# Reading the interface between a minibinder and phosphatase NudJ

A phenylalanine sits on a loop of the target, phosphatase NudJ, offering its aromatic ring to a 64-residue minibinder. All structures and binding effects described here are predictions from computer-modelled interfaces, not measurements.

Target sequence: MNSFEPHITVATVVEQDGRLLFVREHQDGELVLNQPAGHVEFGEDLMQAAYRETLEETAWQVEVTDLLGWYIFQPFKGAGVYYRACFVARPLKHDPRQKLDRGIEEAVWLTPQELSALQAEHRSPLVARCVSDYLSGRRLPLDSIYQHPWPLQQG

Starting binder sequence: SEFDPPDEEAFDQFVEDYGEDELERMAAIVDAAGGQADTPEALMELFIAGTWRRYRRKLEREAQ

Here is the predicted structure of the unmutated complex.
């Protein structure tokens, strides 16, 4: 009997001056566009993961302020199923000394119109959906997510 | 990167499930329509077409 093991990822929607933050990353020799996003790692909560991925992929330090929602996506039958926790975050500071993660070509700030014009380059349908939900005013409080304290005892 | 690359077995199943002729038809329709996708279904079709095109180009590069 095989258990289902979903992929848990995080993403951020970050806005500054009417523009939203995206990454252009390499996929199979081509550039695709996504929110700053990635897998949750052992030892961090979802908000820590969202901060870390945004910093690593864009060199922006951010403050996570809200949960936008959960977005479930399977690329195609037979592929893994992704559960993305998408957050809203405020940009605090750009760190020009931060080296971007392997595979990231650049971080870019795009208006919603510019993003829509690049729809064929979106990494997944979640890119557009998260933007649409954000622009509609969807915001959930961060305490909608409860993290029980980690087990601190090590053997 | 947020999404793990699928293995060859998953891609083989993807192509078998949709069929190459249907994948090419989807890609052509999406291109002809200007790539505008305003429903969840249309966004999924755009994504599938893009996945097929990138995979096809990858195979062409490897065959050279």
């Amino acid at each position: 009997m095989n258990s289902f093991e979903p992929h848990i990822t995080v993403a951020t929607v970050v806005e500054q001056d009417g523009r939203l933050l995206f990454v252009r990353e390499h996929q199979d020799g081509e550039l695709v566009l996504n929110q700053p996003a990635g897998h949750v790692e052992f030892g961090e909560d979802l908000m820590q993961a969202a901060y870390r991925e945004t910093l690593e992929e864009t060199a922006w330090q951010v403050e996570v302020t809200d949960l936008l929602g959960w977005y479930i996506f399977q690329p195609f039958k037979g592929a893994g199923v992704y559960y993305r926790a998408c957050f809203v975050a405020r940009p605090l500071k750009h760190d020009p000394r931060q080296k971007l993660d392997r595979g990231i070509e650049e971080a870019v700030w795009l208006t919603p119109q510019e993003l829509s014009a690049l729809q064929a380059e979106h990494r997944s349908p979640l890119v557009a959906r998260c933007v649409s939900d954000y622009l509609s005013g969807r915001r959930l409080p961060l305490d909608s997510i409860y993290q029980h304290p980690w087990p601190l005892q090590q053997g | 990167s947020e999404f793990d690359p699928p293995d060859e077995e998953a891609f083989d199943q993807f192509v078998e499930d949709y069929g190459e002729d249907e994948l090419e038809r989807m890609a052509a329709i999406v291109d002809a329509a200007g790539g505008q996708a305003d429903t969840p279904e249309a966004l999924m079709e755009l994504f599938i077409a893009g996945t097929w095109r990138r995979y096809r180009r990858k195979l062409e590069r490897e065959a050279q």

That phenylalanine is target F76. The binder's opening loop lies against target strands, helix 1 meets F76, and helix 3 stretches from target Q119 to D28. Substitutions are always in the binder. Each variant is compared with the baseline, the best design so far, and its substitutions carry forward only if it becomes the new baseline.

## The helical face

What happens when loop substitution Q36K joins L46A and I48L in helix 3? The combination is predicted to be damaging, and the binder cannot be placed reliably. Binder L46 originally rests against target Q119 and A120, while Q36 and I48 only graze the target. Alanine may leave a gap, but its effect is not isolated.

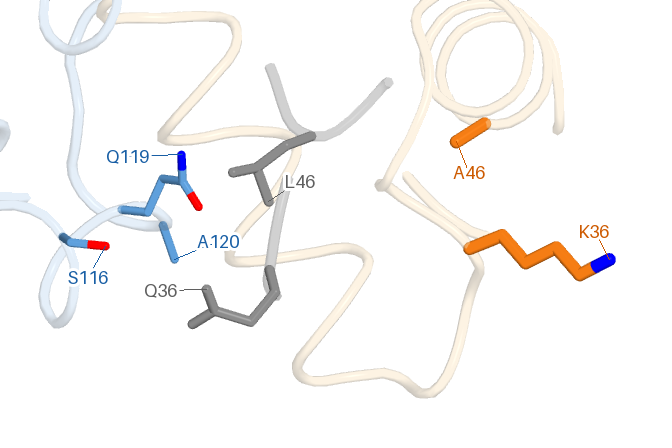
L46A and Q36K are overlaid on the earlier pose near target S116, Q119 and A120, with old side chains gray, new ones orange and target residues blue. Here and below, any dashes link polar atoms that lie close in one sampled model; the description keeps to bonds found in a majority of the models.

How do F14V in helix 1 and R61Y in helix 3 fare together? The prediction is damaging, with an uncertain binding position. In the baseline, F14 leans on target F76 and R61 hydrogen-bonds to the backbone of target D28. Losing either the ring or the arginine could be responsible.

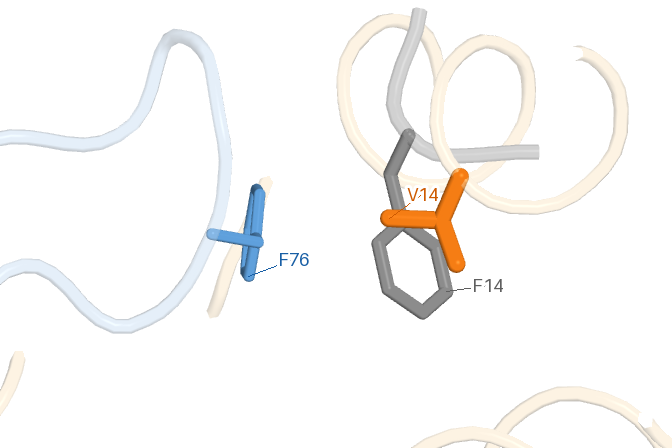
F14V is shown beside target F76.

What does F47H do in helix 3? It is predicted to be severely damaging, leaving no dependable pose. Binder F47 nestles among target F73, P75, R123, S124 and P125. In this baseline, a smaller, more polar ring may not maintain that packing.

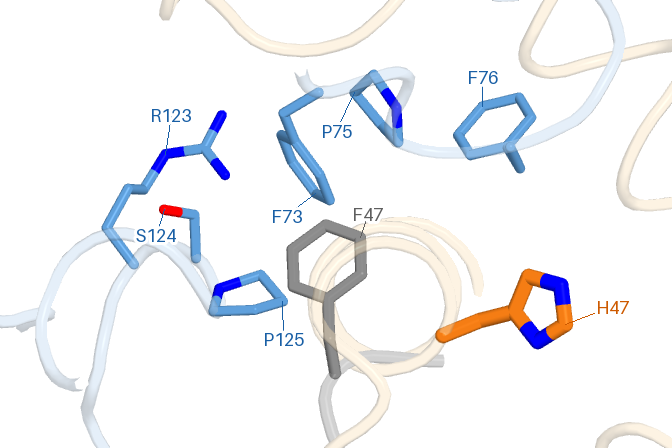
F47H is overlaid on the earlier pose among target F73, P75, R123, S124 and P125.

And K58N, farther along that helix? This variant is predicted to be damaging, and its placement is unresolved. Binder K58 lies against target D28, so a short, neutral asparagine plausibly sacrifices both reach and charge attraction.

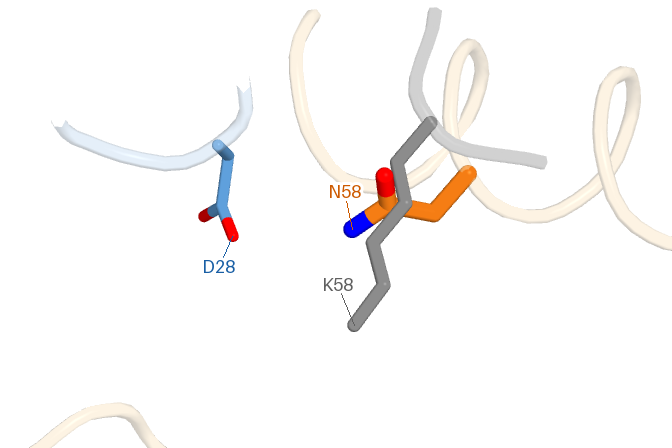
K58N appears next to target D28.

What follows from T51L, midway along helix 3? It is predicted to be advantageous and becomes the baseline. Threonine has no lasting target contact, whereas leucine brushes target Q27, P75 and F76. Binder F11 now meets target F76 and the backbone of binder F3 hydrogen-bonds to target R123, although binder E2 loses contact with target G38. The larger nonpolar side chain may help settle the surrounding interface.

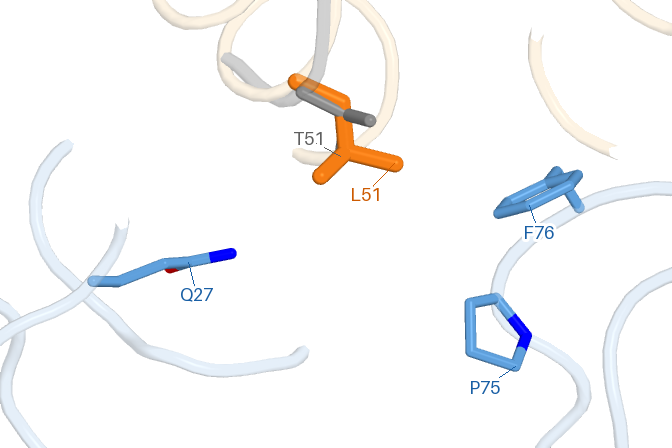
T51L is shown with target Q27, P75 and F76.

## The binder's loops and neighbouring helices

How does the opening loop respond to F3V? The predicted effect is severely damaging, with no reliable arrangement. Binder F3 fits against target F73, Y82, R123 and S124. Valine is also hydrophobic, but probably too short to replace a ring among these aromatic neighbours.

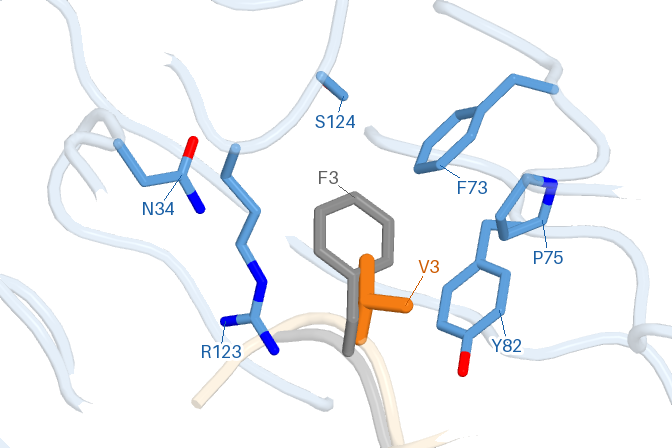
F3V appears among target F73, Y82, R123 and S124.

What about I48M in helix 3? It is predicted to be strongly damaging, and the pose becomes uncertain. Binder I48 only skims target P75 and F76, so its contacts do not explain an effect this large.

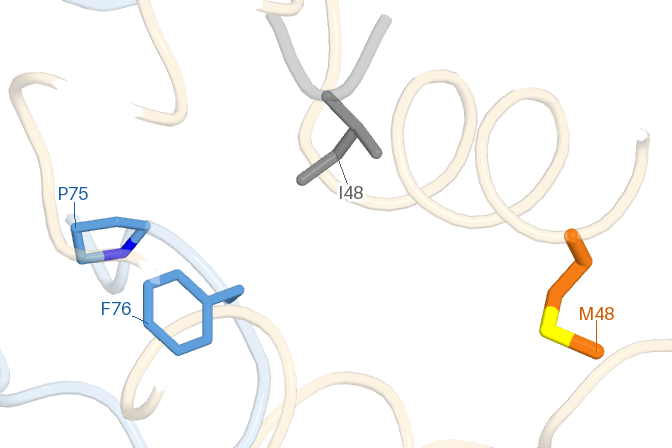
I48M is overlaid on the earlier pose near target P75 and F76.

What is the effect of E2M in the opening loop? Severe damage to binding is predicted, without a trustworthy pose. Binder E2 hydrogen-bonds to target T9 and N34 and forms a salt bridge with target R84. Methionine has similar reach but lacks the carboxylate that this polar site appears to need.

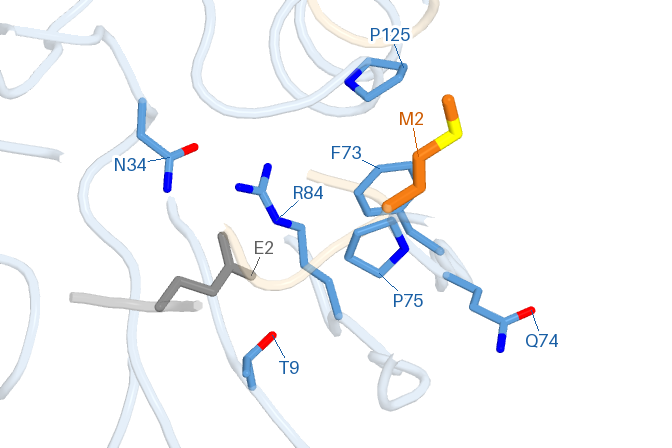
E2M is overlaid on the earlier pose with target T9, N34 and R84.

How do E2T and D7V behave in the same loop? Together they are predicted to be severely damaging, with placement unresolved. Threonine can hydrogen-bond but cannot reproduce glutamate's salt bridge to target R84. That is a plausible cause, though binder D7, which grazes target F76, may also matter.

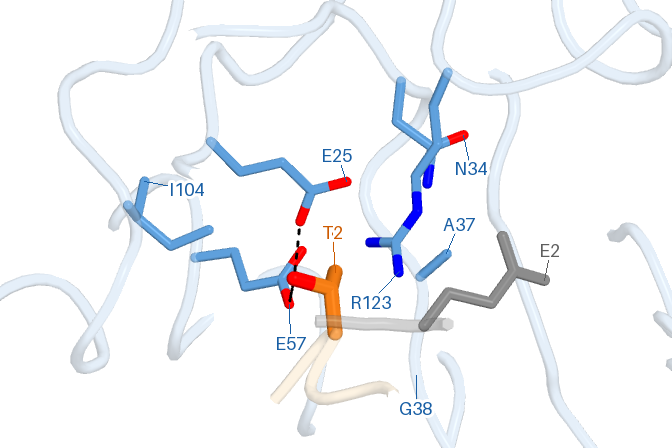
E2T is shown near target N34, A37 and G38.

Where does Q36R, in the loop before helix 3, leave the design? It is predicted to be tolerated, with essentially no change, and is not kept. Glutamine lightly touches target S116 and Q119, and arginine only brushes the latter. Binder E2 regains contact with target G38. Such a peripheral position probably has room for either side chain.

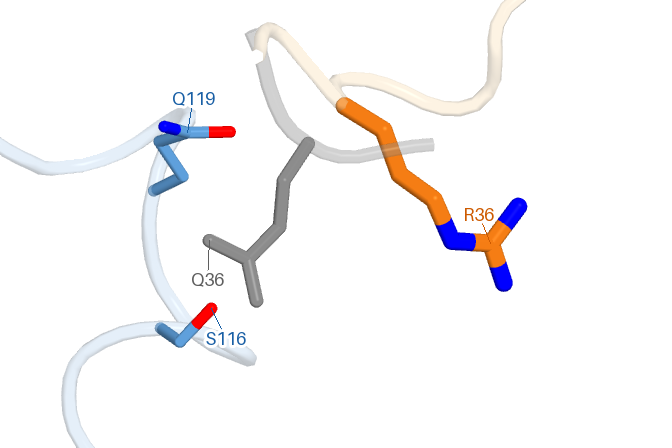
Q36R appears beside target S116 and Q119.

What comes of combining S1Q, E2M and F47W? The variant is predicted to be severely damaging and cannot be positioned with confidence. Binder S1 hydrogen-bonds to target E25 and, through its backbone, target E57. Tryptophan might crowd the site around target F73 and P125, but E2M alone is already very harmful, so the other substitutions cannot be judged.

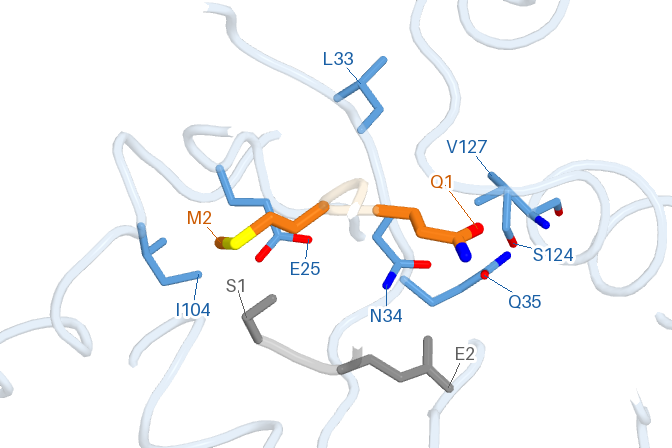
E2M and S1Q are overlaid on the earlier pose near target E25, N34 and I104.

How do F11H and F14Y in helix 1 fare alongside R61P? They are predicted to be strongly damaging, leaving the pose in doubt. Both phenylalanines rest on target F76, which may suit polar rings less well. Proline could also distort helix 3, and it lacks the side chain that bonds to target D28's backbone. These possibilities cannot be separated.

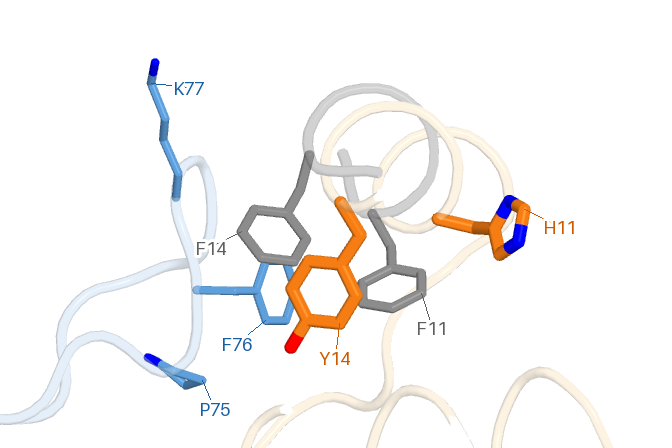
F14Y and F11H are shown with target P75, F76 and K77.

What does D4I do to the opening loop? The prediction is severely damaging, with no settled placement. Binder D4 hydrogen-bonds to target Y82 through its backbone, which isoleucine could do in principle. The bulky, branched side chain may instead disfavor the loop's shape.

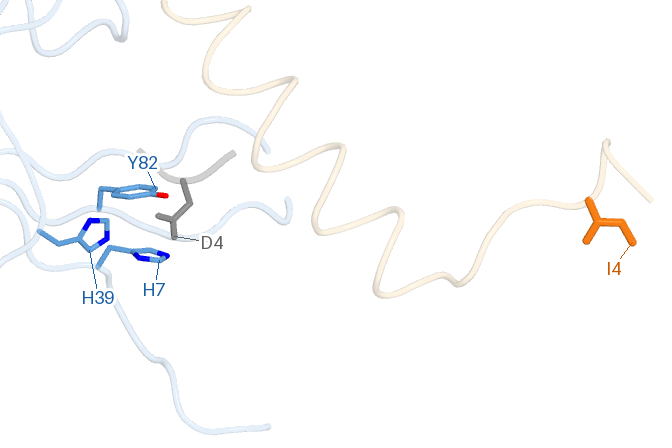
D4I is overlaid on the earlier pose near target H7, H39 and Y82.

## Around the target's prolines

What results from L43E in helix 3? It is predicted to be highly advantageous and becomes the baseline. Leucine lies against target Q119, while glutamate only skims target Q119 and P125. Elsewhere, binder E2, R54 and K58 gain packing against target G38, V32 and D28, respectively. A charged residue may suit this lightly contacting position, though its own contacts do not explain the size of the gain.

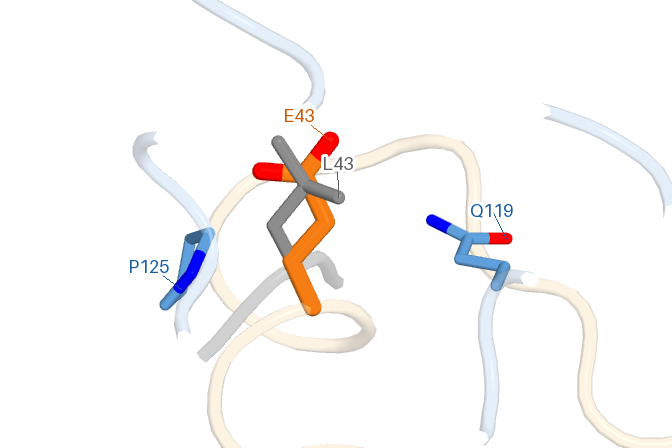
L43E appears with target Q119 and P125.

What happens when F3Y is paired with F47H? The pair is predicted to be advantageous, and both carry forward. Binder Y3 keeps its aromatic neighbours, adds target P75 and hydrogen-bonds to target S124. Binder H47 gives up packing against target R123 and S124 but retains F73, P75 and P125, and bonds to the P75 backbone. Binder E43 also settles against target P125. Since F47H alone is damaging in the starting design, its effect seems to depend on the surrounding sequence.

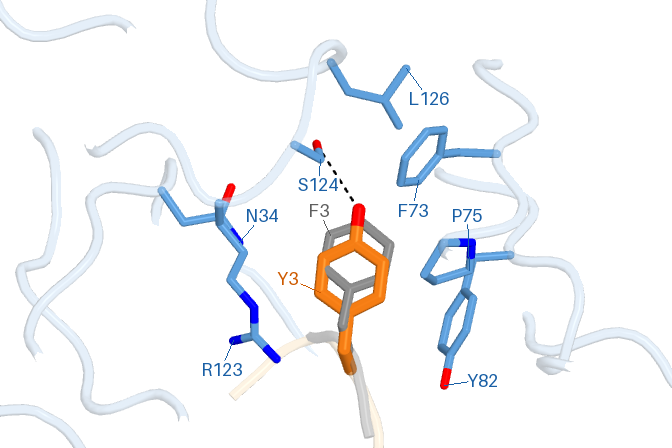
F3Y is shown among target F73, P75, Y82, R123 and S124.

## The binder's N-terminus and its surroundings

How does D4G compare with the baseline? It is predicted to be tolerated, making little difference, and is not retained. The backbone bond to target Y82 gives way to a glancing contact with target R123, and binder I48 loses its packing against target F76. Aspartate thus seems dispensable, suggesting that isoleucine's problem is its shape or bulk.

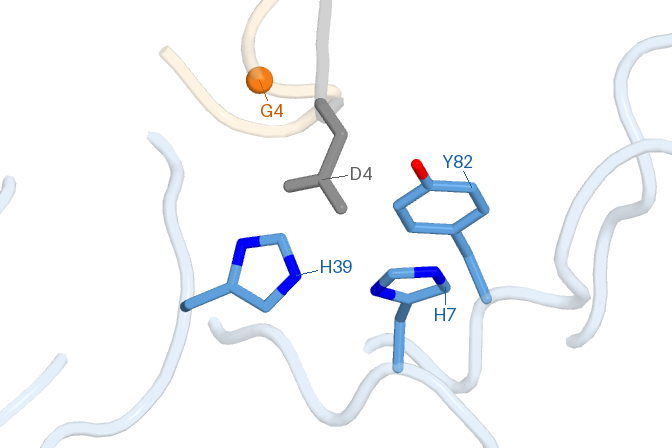
D4G appears near target H7, H39 and Y82.

What about S1F with M44R in helix 3? This pairing is predicted to be severely damaging. Binder F1 meets target E25, H26 and G103 but loses the backbone bond to target E57, while arginine loses methionine's contact with target F73. Binder E2's backbone bond to target A37 also disappears, as does packing of binder Y3 on target P75 and binder A10 on target F76. New contacts, including binder L51 with target F76, apparently cannot compensate, and either substitution could be responsible.

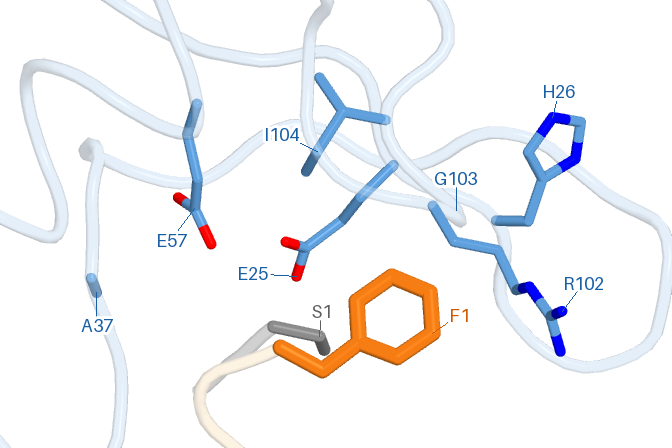
S1F is shown with target E25, H26, E57 and G103.

How do Y3F, P6M and A49V perform together? They are predicted to be advantageous and form the new baseline. Binder M6 reaches target F76, where proline makes no steady contact. Binder F3 trades the hydrogen bond to target S124 for packing, and binder E2 loses contact with target G38. Position 49 in helix 3 has no lasting target contact before or after. Methionine's nonpolar contact is a plausible but unisolated cause, and binder H47 evidently does not require tyrosine at position 3.

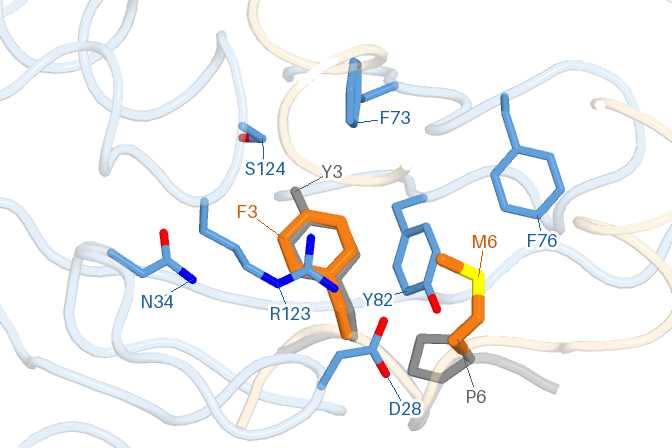
Y3F and P6M appear with target F73, F76, Y82 and S124.

What does S1K change at the tip of the chain? It is predicted to be tolerated, about level with the baseline, and is not adopted. Lysine preserves the backbone bond to target E57, lies against target E25 and G103, and bonds to the backbone of target H26. The cost of ordering a flexible side chain may offset these additions.

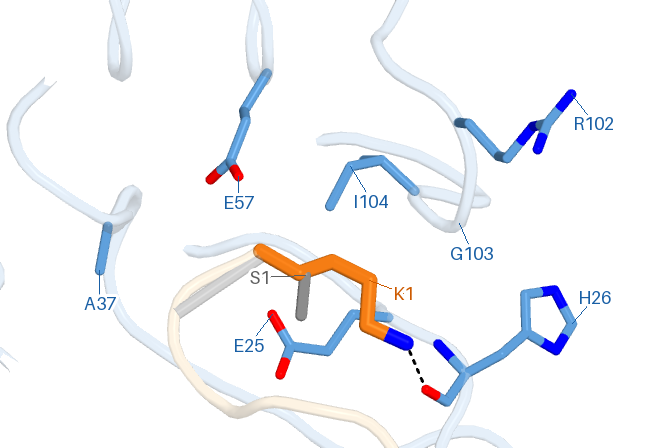
S1K is shown beside target E25, H26, E57 and G103.

## The whole interface

The best design carries P6M, L43E, F47H, A49V and T51L. It is predicted to bind far better than the start, with a confidently modelled interface.

Final binder sequence: SEFDPMDEEAFDQFVEDYGEDELERMAAIVDAAGGQADTPEAEMELHIVGLWRRYRRKLEREAQ

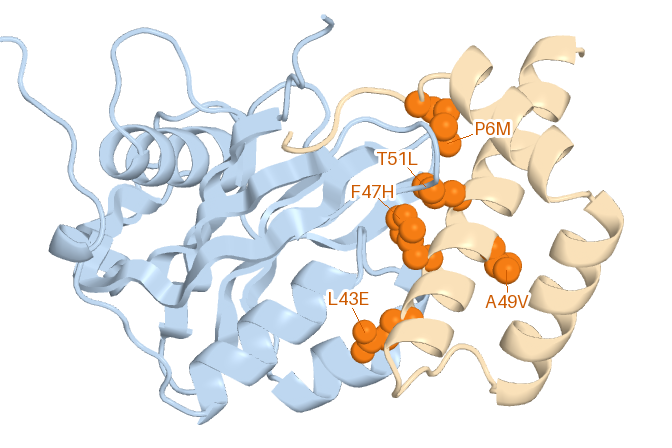
The final complex shows the target in pale blue and the binder in pale orange, with side chains that differ from the start as orange spheres.

The predictions favor glutamate at binder position 2, facing target T9, N34 and R84, and an aromatic ring at position 3, against target F73 and Y82. Position 47 suits a ring beside target P75 and P125, with histidine favored only in the later sequences. Nonpolar side chains at binder positions 6, 11, 14, 48 and 51 suit the region around target F76. Glutamate is preferred to leucine at position 43, while binder R57, K58 and R61 complement the acidic target D28 and E30.

The predictions argue against methionine at binder position 2, valine at 3, isoleucine at 4, methionine at 48 and asparagine at 58. Extra contacts at position 1 bring no expected benefit by themselves.